Engineer: The target is a DUF86 domain-containing protein, with this sequence: MEKDRLKRYKEKLEHIALRKREFEEWSPGILDNDKDKLSSYKAFQEMAEAVNDIIAMMLRDSGLLPEDNYTNIDKAAQHRLLPNALRPSLHEMTGLRNRLIHEYNGLNDETAVESALSLLPEIERFMEAAKKWLKR

The starting minibinder is: SGEEVSMDEPNPLAVLKRVYDEVREEALRRGAKAIIAHIRVRDKGEETIEIKRISKEEVRRPISGLVPLYLLMLSFAAQGKEVSVTLEIED

Predicted complex (target, then binder):
Amino acid sequence: MEKDRLKRYKEKLEHIALRKREFEEWSPGILDNDKDKLSSYKAFQEMAEAVNDIIAMMLRDSGLLPEDNYTNIDKAAQHRLLPNALRPSLHEMTGLRNRLIHEYNGLNDETAVESALSLLPEIERFMEAAKKWLKR
Amino acid sequence: SGEEVSMDEPNPLAVLKRVYDEVREEALRRGAKAIIAHIRVRDKGEETIEIKRISKEEVRRPISGLVPLYLLMLSFAAQGKEVSVTLEIED
Repeated sequence: MEKDRLKRYKEKLEHIALRKREFEEWSPGILDNDKDKLSSYKAFQEMAEAVNDIIAMMLRDSGLLPEDNYTNIDKAAQHRLLPNALRPSLHEMTGLRNRLIHEYNGLNDETAVESALSLLPEIERFMEAAKKWLKR
Repeated sequence: SGEEVSMDEPNPLAVLKRVYDEVREEALRRGAKAIIAHIRVRDKGEETIEIKRISKEEVRRPISGLVPLYLLMLSFAAQGKEVSVTLEIED
């Protein structure tokens, strides 16, 4: 893999780690004030976007055509770029990100924060799987 | 009174939230000073107890005590350790 391309992957992984730390710091206050809510939701949105960006890059670098986020997750698992076990969680992550952007005013905050918290270990497993794939 | 919640559960956050909410509601009813979390951490046959105090202010808010507790337990589980918790009300 070219040096500049590897650097791009590493920058995306660092971005996920940063936004995960921010989410962990601010999410205790999601139900208490708008500042913690908006900042936590933005951090989660950026985590999810960076995960999907990496998946699209992995497909392209494997000679496959990236499409929409849900299709990309399925293709990456099918071609063994990611463990198949991560697929349902990455679908759930993408769904929550979409609700945060498009359905924000109808969002149940307690359910959304619970879902995001349950996804944190899955996002960590994704980061480890991506790092392993980069070293192959 | 002391239901133990393990991070080995299929959905440990859901179980922890249910138990925490029950204890929180009782703590609020009693006007308690705090909730004391006794976090049991086991690694290669060695067991330690981590104590986390959830203040009265955190108990008054819906998830301010729950989220840091879950994240601390998750950090131990991420190290490959067995993790569980019991909650005690401090009067």

Analyst: All the structures and binding effects here are computed predictions rather than laboratory measurements.

Engineer: For the binder mutant with I63L and V67A, which way does binding move?

Analyst: Sharply downward, by prediction. The binder's loop residue Ile63 rests against target Pro28, Leu31 and Val113, while Val67, in the binder's third helix, touches target Pro28 and Leu117. With both swapped, no reliable complex emerges, and either could be responsible.

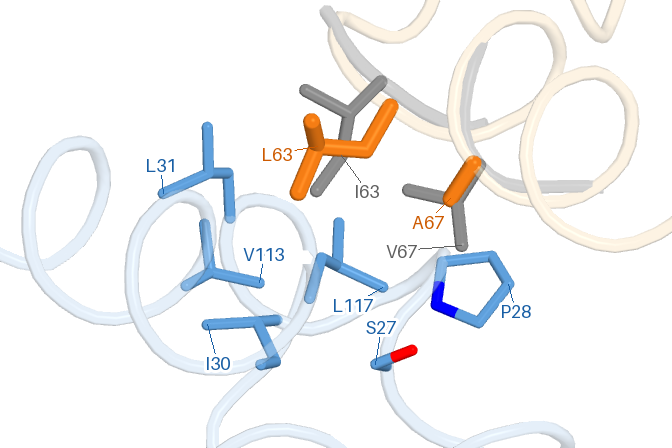
I63L and V67A near target Pro28, Leu31, Val113 and Leu117, with old side chains gray, new ones orange and target residues blue. These views use one predicted model apiece and draw its polar contacts as dashes; only those that persist from model to model count as bonds in the text.

Engineer: Where does V67A alone land relative to the incumbent?

Analyst: Far below it in predicted binding, again without a dependable placement. Alanine probably leaves a gap where valine's branch meets target Pro28 and Leu117. This swap could account for the previous loss by itself.

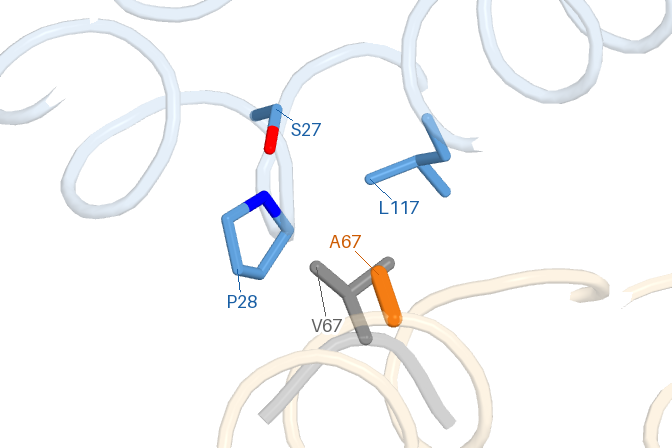
V67A beside target Ser27, Pro28 and Leu117.

Engineer: What happens if we go with L13A and P62E?

Analyst: Predicted binding gets much weaker. Leu13, in the binder's first helix, lies against target Glu114 and Leu117, and its loop residue Pro62 against target Leu31. The mutant's position is uncertain. Both swaps remove nonpolar surface, but their effects can't be separated.

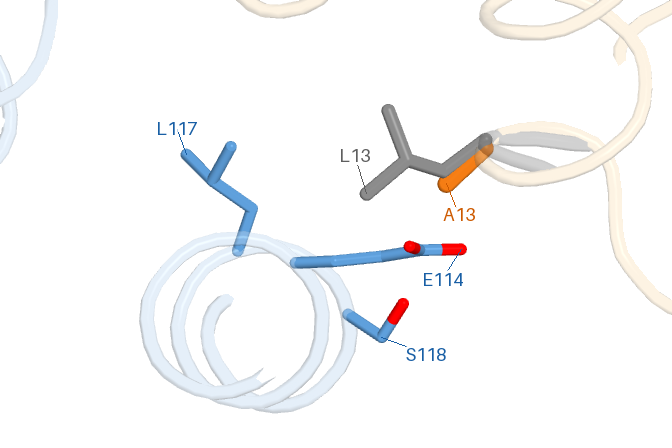
L13A overlaid on the earlier design's pose, near target Glu114, Leu117 and Ser118.

Engineer: Suppose we introduce A14R, P62A and I63L.

Analyst: Binding is predicted to increase, and this becomes the incumbent. The binder's Arg14 only grazes target Glu114, as alanine did, and its Leu63 keeps isoleucine's partners. Its Ala62 has less contact with target Leu31 than proline had, and its Ser64 loses hydrogen bonds to target Asp32 and the Pro28 backbone. These contacts don't explain the gain.

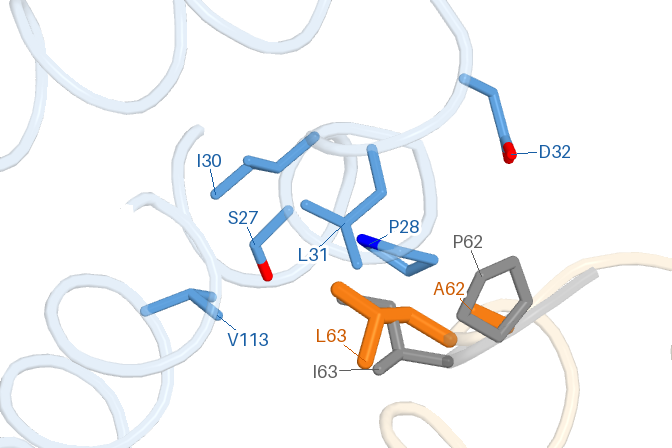
I63L and P62A near target Pro28, Leu31, Asp32 and Val113.

Engineer: Which direction does P68Y take it?

Analyst: Downward, in the prediction. Pro68, in the binder's third helix, sits against target Pro28, whereas tyrosine finds no lasting partner. The binder's Leu13 and Lys17 pick up target Ser118 and Glu114 respectively, but that apparently doesn't compensate.

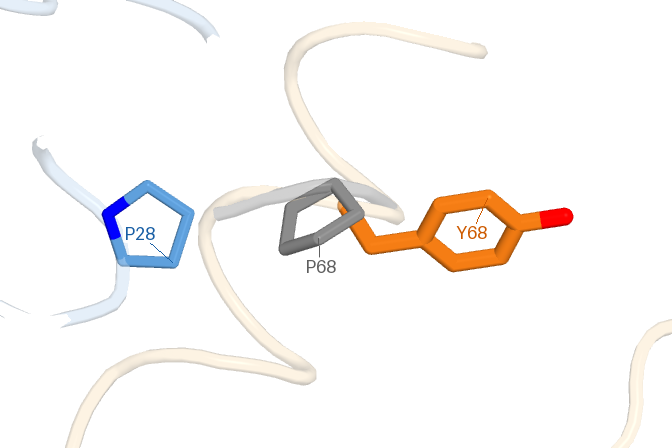
P68Y beside target Pro28.

Engineer: How does Y70L compare with the incumbent?

Analyst: It is predicted to fall far below. Tyr70, in the same binder helix, leans on target Leu117, and with leucine there is no trustworthy docking arrangement. Being hydrophobic seems insufficient here, so the ring's reach or its hydroxyl may matter.

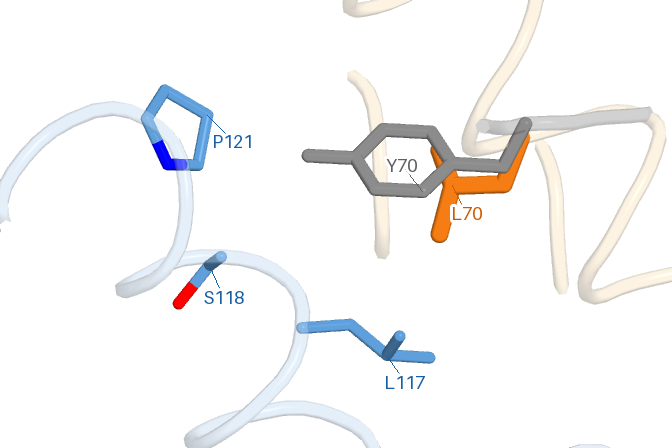
Y70L near target Leu117, Ser118 and Pro121.

Engineer: What if we go with A62P?

Analyst: Predicted binding improves. The binder's Ala62 merely brushes target Leu31 and Asp32, while the restored proline settles against Leu31 and may also stiffen the loop. The earlier gain therefore probably came despite P62A. The new incumbent carries A14R and I63L.

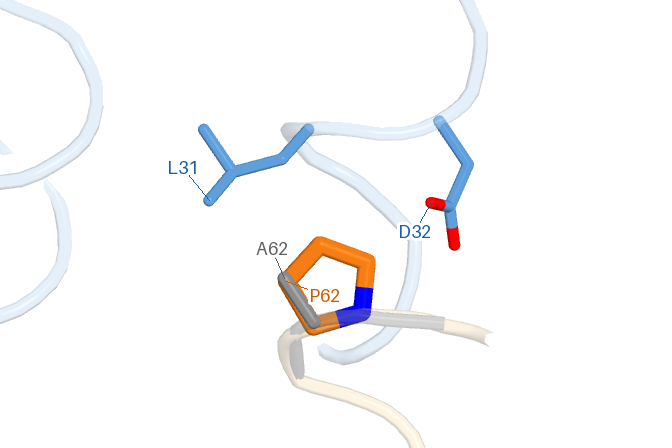
A62P beside target Leu31 and Asp32.

Engineer: Say we introduce K44E, R61K and L63S.

Analyst: Expected binding drops steeply, with no convincing complex. All are in binder loops: Lys44 has no steady partner, Arg61 lies against target Asp32, and Leu63 covers target Pro28, Leu31 and Val113. A small polar serine on that greasy patch is a plausible cause, though it isn't isolated.

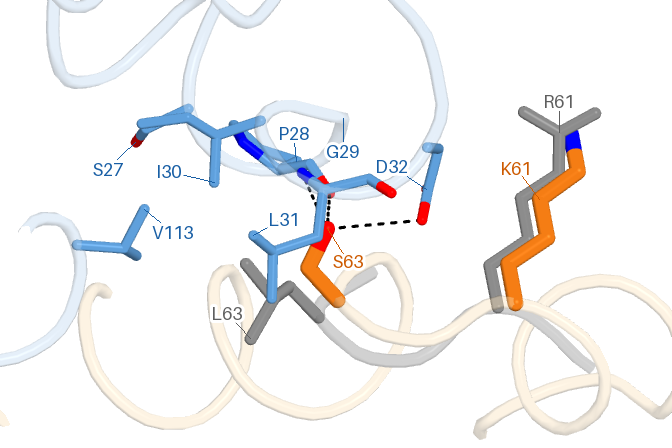
L63S and R61K near target Pro28, Leu31, Asp32 and Val113.

Engineer: Which way does binding go with N11D and L74K?

Analyst: Far downward, as modelled. The binder's loop residue 11 loses a faint touch on target Ser118. Lys74, in its third helix, still meets target Pro121, but brings a charge to a nonpolar contact. The hydrogen bond that binder Tyr70 makes to the target's Leu117 backbone in the incumbent also disappears.

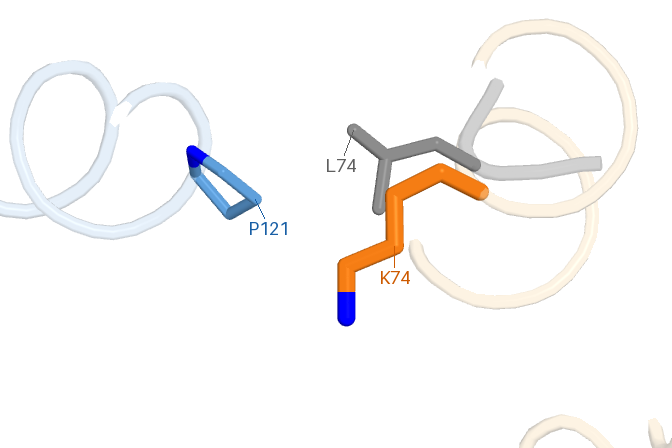
L74K beside target Pro121.

Engineer: Where does V67A land on the present incumbent?

Analyst: Far below it, by prediction, and the binder has no clear placement. Even with Arg14 and Leu63 in the binder, trimming the valine that touches target Pro28 and Leu117 seems to remove needed support.

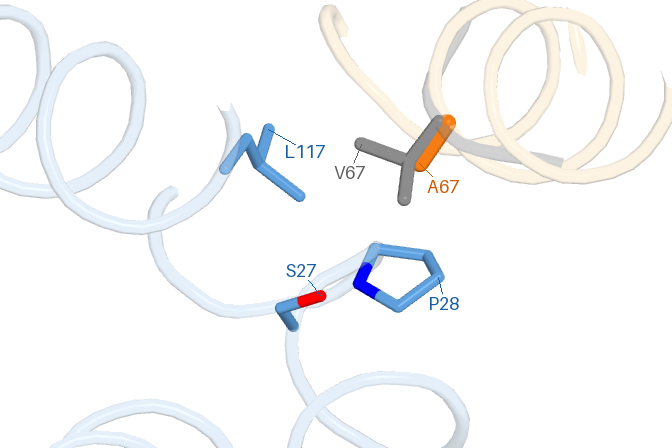
V67A overlaid on the earlier design's pose, near target Ser27, Pro28 and Leu117.

Engineer: What happens with R14Q, R61Q and V67I?

Analyst: Computed binding gets much weaker. The binder's Gln14 loses touch with target Glu114, its Gln61 stays on target Asp32, and its Ile67 additionally reaches target Ser27. Meanwhile binder Leu63 leaves target Pro28 and Val113, and Tyr70 loses its hydrogen bond. Extra bulk may displace the binder, or losing positive charge near acidic residues may hurt.

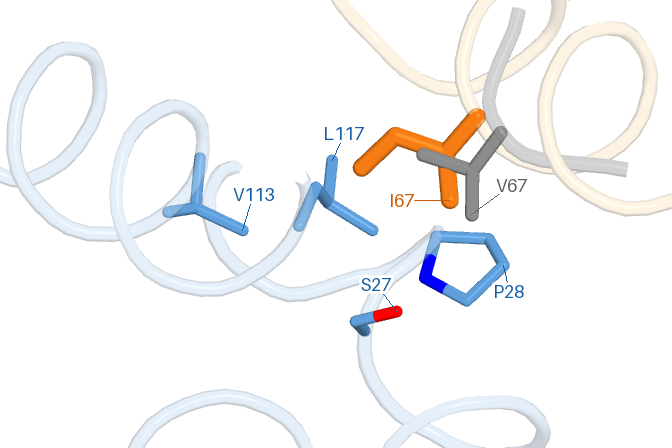
V67I near target Ser27, Pro28, Val113 and Leu117.

Engineer: Suppose we introduce L13N and L71R.

Analyst: A large decrease is predicted, and the docking becomes uncertain. The binder's Leu13 loses the nonpolar side chain that rests on target Glu114 and Leu117. Leu71, in its third helix, lies against target Glu24. Arginine might pair with that acid in principle, but this mutant offers no evidence that it does.

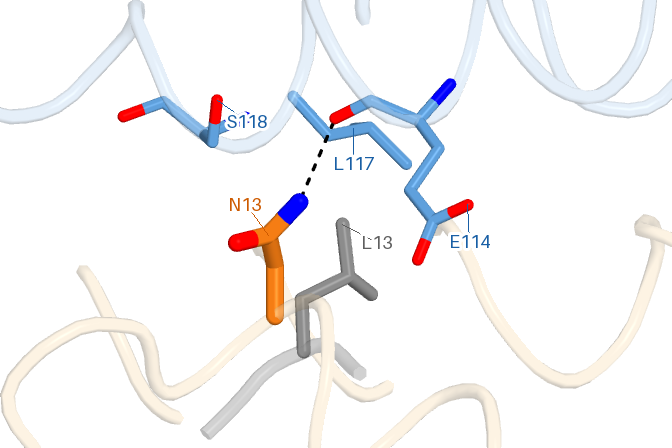
L13N near target Glu114, Leu117 and Ser118.

Engineer: What is the direction for D21N, R61K and L63I?

Analyst: Downward, in the model. D21N removes a negative charge in the binder's first helix near target Glu110, which ought to relieve repulsion, and binder Lys61 and Ile63 keep their predecessors' partners. However, binder Lys17 stops packing against Glu110, though it gains a salt bridge to target Glu114, and Tyr70's hydrogen bond goes. No single swap can be blamed.

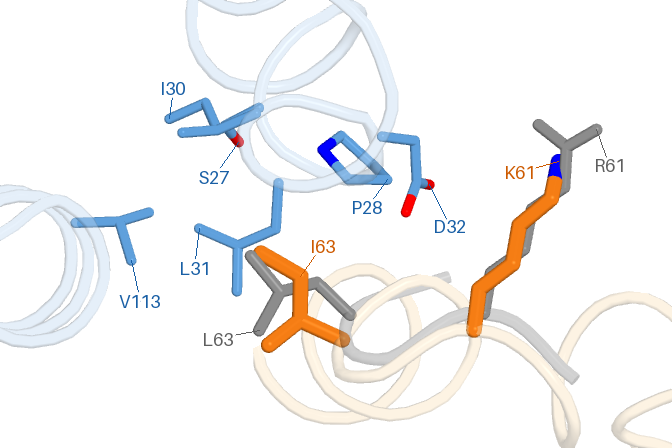
L63I and R61K near target Pro28, Leu31, Asp32 and Val113.

Engineer: Where does the mutant with L63A, S64A and Y70F land?

Analyst: Far below the incumbent in predicted binding, with no settled arrangement. The binder's Ser64 only skims target Pro28 and Asp32, so the other swaps look likelier causes. Ala63 offers little to cover target Leu31 and Val113, and Phe70 lacks the hydroxyl for bonding to the target's Leu117 backbone.

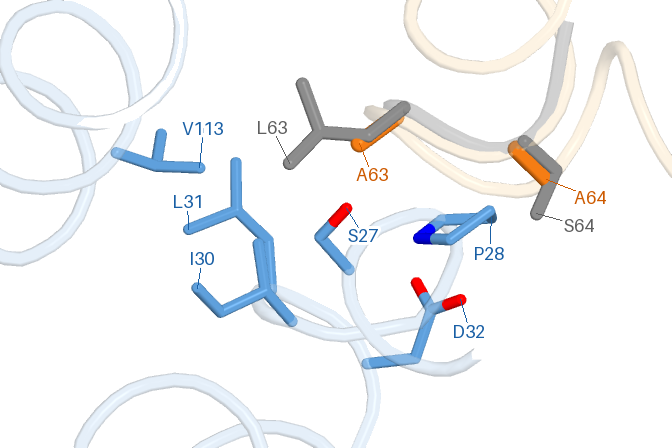
L63A and S64A near target Pro28, Leu31, Asp32 and Val113.

Engineer: What if we go with R14K and K17S?

Analyst: Predicted binding weakens greatly. The binder's Lys14 grazes target Glu114 just as arginine does, but its Ser17 gives up lysine's packing and salt bridge with target Glu110. That suggests position 17 needs a long, positive side chain, although the swaps come together.

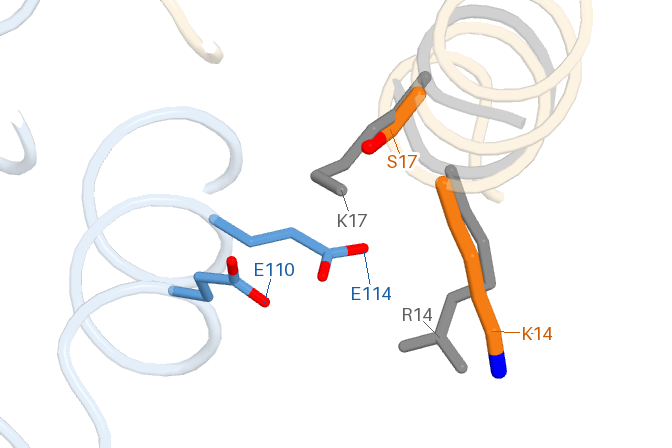
K17S and R14K near target Glu110 and Glu114.

Engineer: Say we introduce K17R, L63V and P68E.

Analyst: Binding is expected to decrease sharply. The binder's Arg17 bridges to target Glu110 and Glu114, its Arg61 gains a bridge to target Asp32, and its Glu68 still touches target Pro28. But the shorter binder Val63 retains only target Leu31, and Tyr70's hydrogen bond is lost. Extra salt bridges apparently can't make up for those losses.

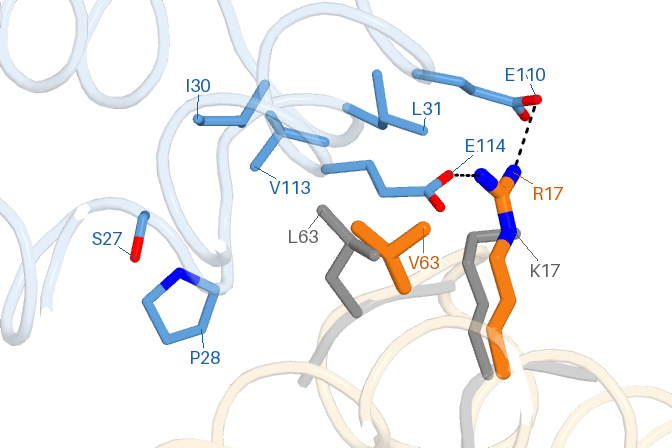
L63V and K17R near target Pro28, Leu31, Glu110, Val113 and Glu114.

Engineer: Which way do P62S and L63F move it?

Analyst: Steeply downward, by prediction. The binder's Ser62 still touches target Leu31, and its Phe63 keeps leucine's partners while reaching target Glu110. Yet binder Tyr70 again loses its hydrogen bond. The larger ring may shift the binder, or serine may loosen the loop.

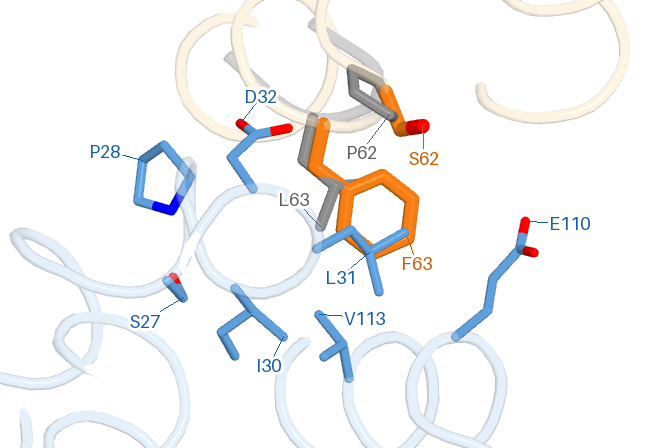
L63F and P62S near target Pro28, Leu31, Glu110 and Val113.

Engineer: Where does V67A with P68R land?

Analyst: Above the incumbent in predicted binding, so both swaps carry forward. The binder's Ala67 keeps target Pro28 but loses Leu117, and its Arg68 lies against Pro28 as proline did. Binder Leu71 gains Pro28 while Leu63 leaves it, and binder Lys17 shifts its packing from target Glu110 to Glu114, forming a salt bridge there. Since V67A alone fares so poorly, Arg68 seems to make it workable, perhaps by letting the helix resettle. P68R isn't tested alone.

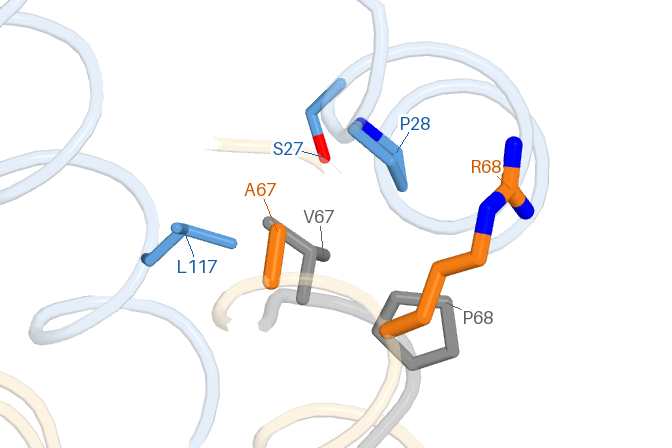
V67A and P68R near target Ser27, Pro28 and Leu117.

Engineer: What happens if we go with L63P?

Analyst: Predicted binding gets much weaker, and no credible complex forms. The binder's Leu63 now rests on target Leu31 and Val113. Proline has less reach and, directly after binder Pro62, may force the loop into an unsuitable shape.

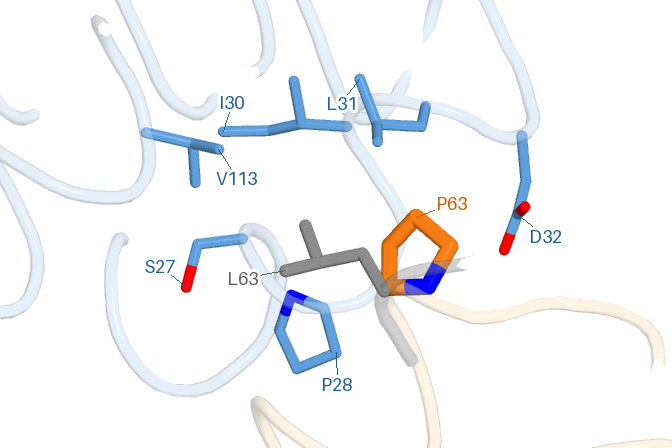
L63P overlaid on the earlier design's pose, near target Pro28, Leu31 and Val113.

Engineer: Which design comes out best overall?

Analyst: The one carrying A14R, I63L, V67A and P68R. It is predicted to bind far better than the start, with a confidently modelled interface. Its sequence is: SGEEVSMDEPNPLRVLKRVYDEVREEALRRGAKAIIAHIRVRDKGEETIEIKRISKEEVRRPLSGLARLYLLMLSFAAQGKEVSVTLEIED

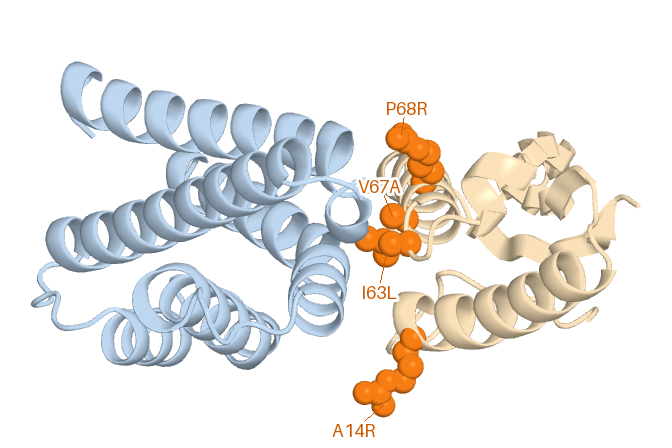
The final complex, with the target pale blue, the binder pale orange and side chains that differ from the start as orange spheres.

Engineer: What does this target want from a binder?

Analyst: The predictions favor closely fitted nonpolar contact with target Pro28, Leu31, Val113, Leu117 and Pro121. In the binder's loop, that means proline at 62 and a medium-sized hydrophobic residue, preferably leucine, at 63. In its helices, they favor leucines at 13, 71 and 74, and Tyr70 pressed against target Leu117 and hydrogen-bonded to its backbone. Binder positions 67 and 68, facing target Pro28, are best treated as a pair: valine with proline or, better, alanine with arginine.

Around that core, they favor the binder's positive Lys17 near target Glu110 and Glu114, and its Arg61 beside target Asp32. Many of these preferences rest on combined swaps, so they are tentative.

The predictions argue against shrinking the binder's leucines or making them polar, placing proline or an aromatic ring at 63, putting tyrosine at 68, and using Ala67 while Pro68 remains. They also discourage trading nonpolar packing or Tyr70's hydrogen bond for extra salt bridges.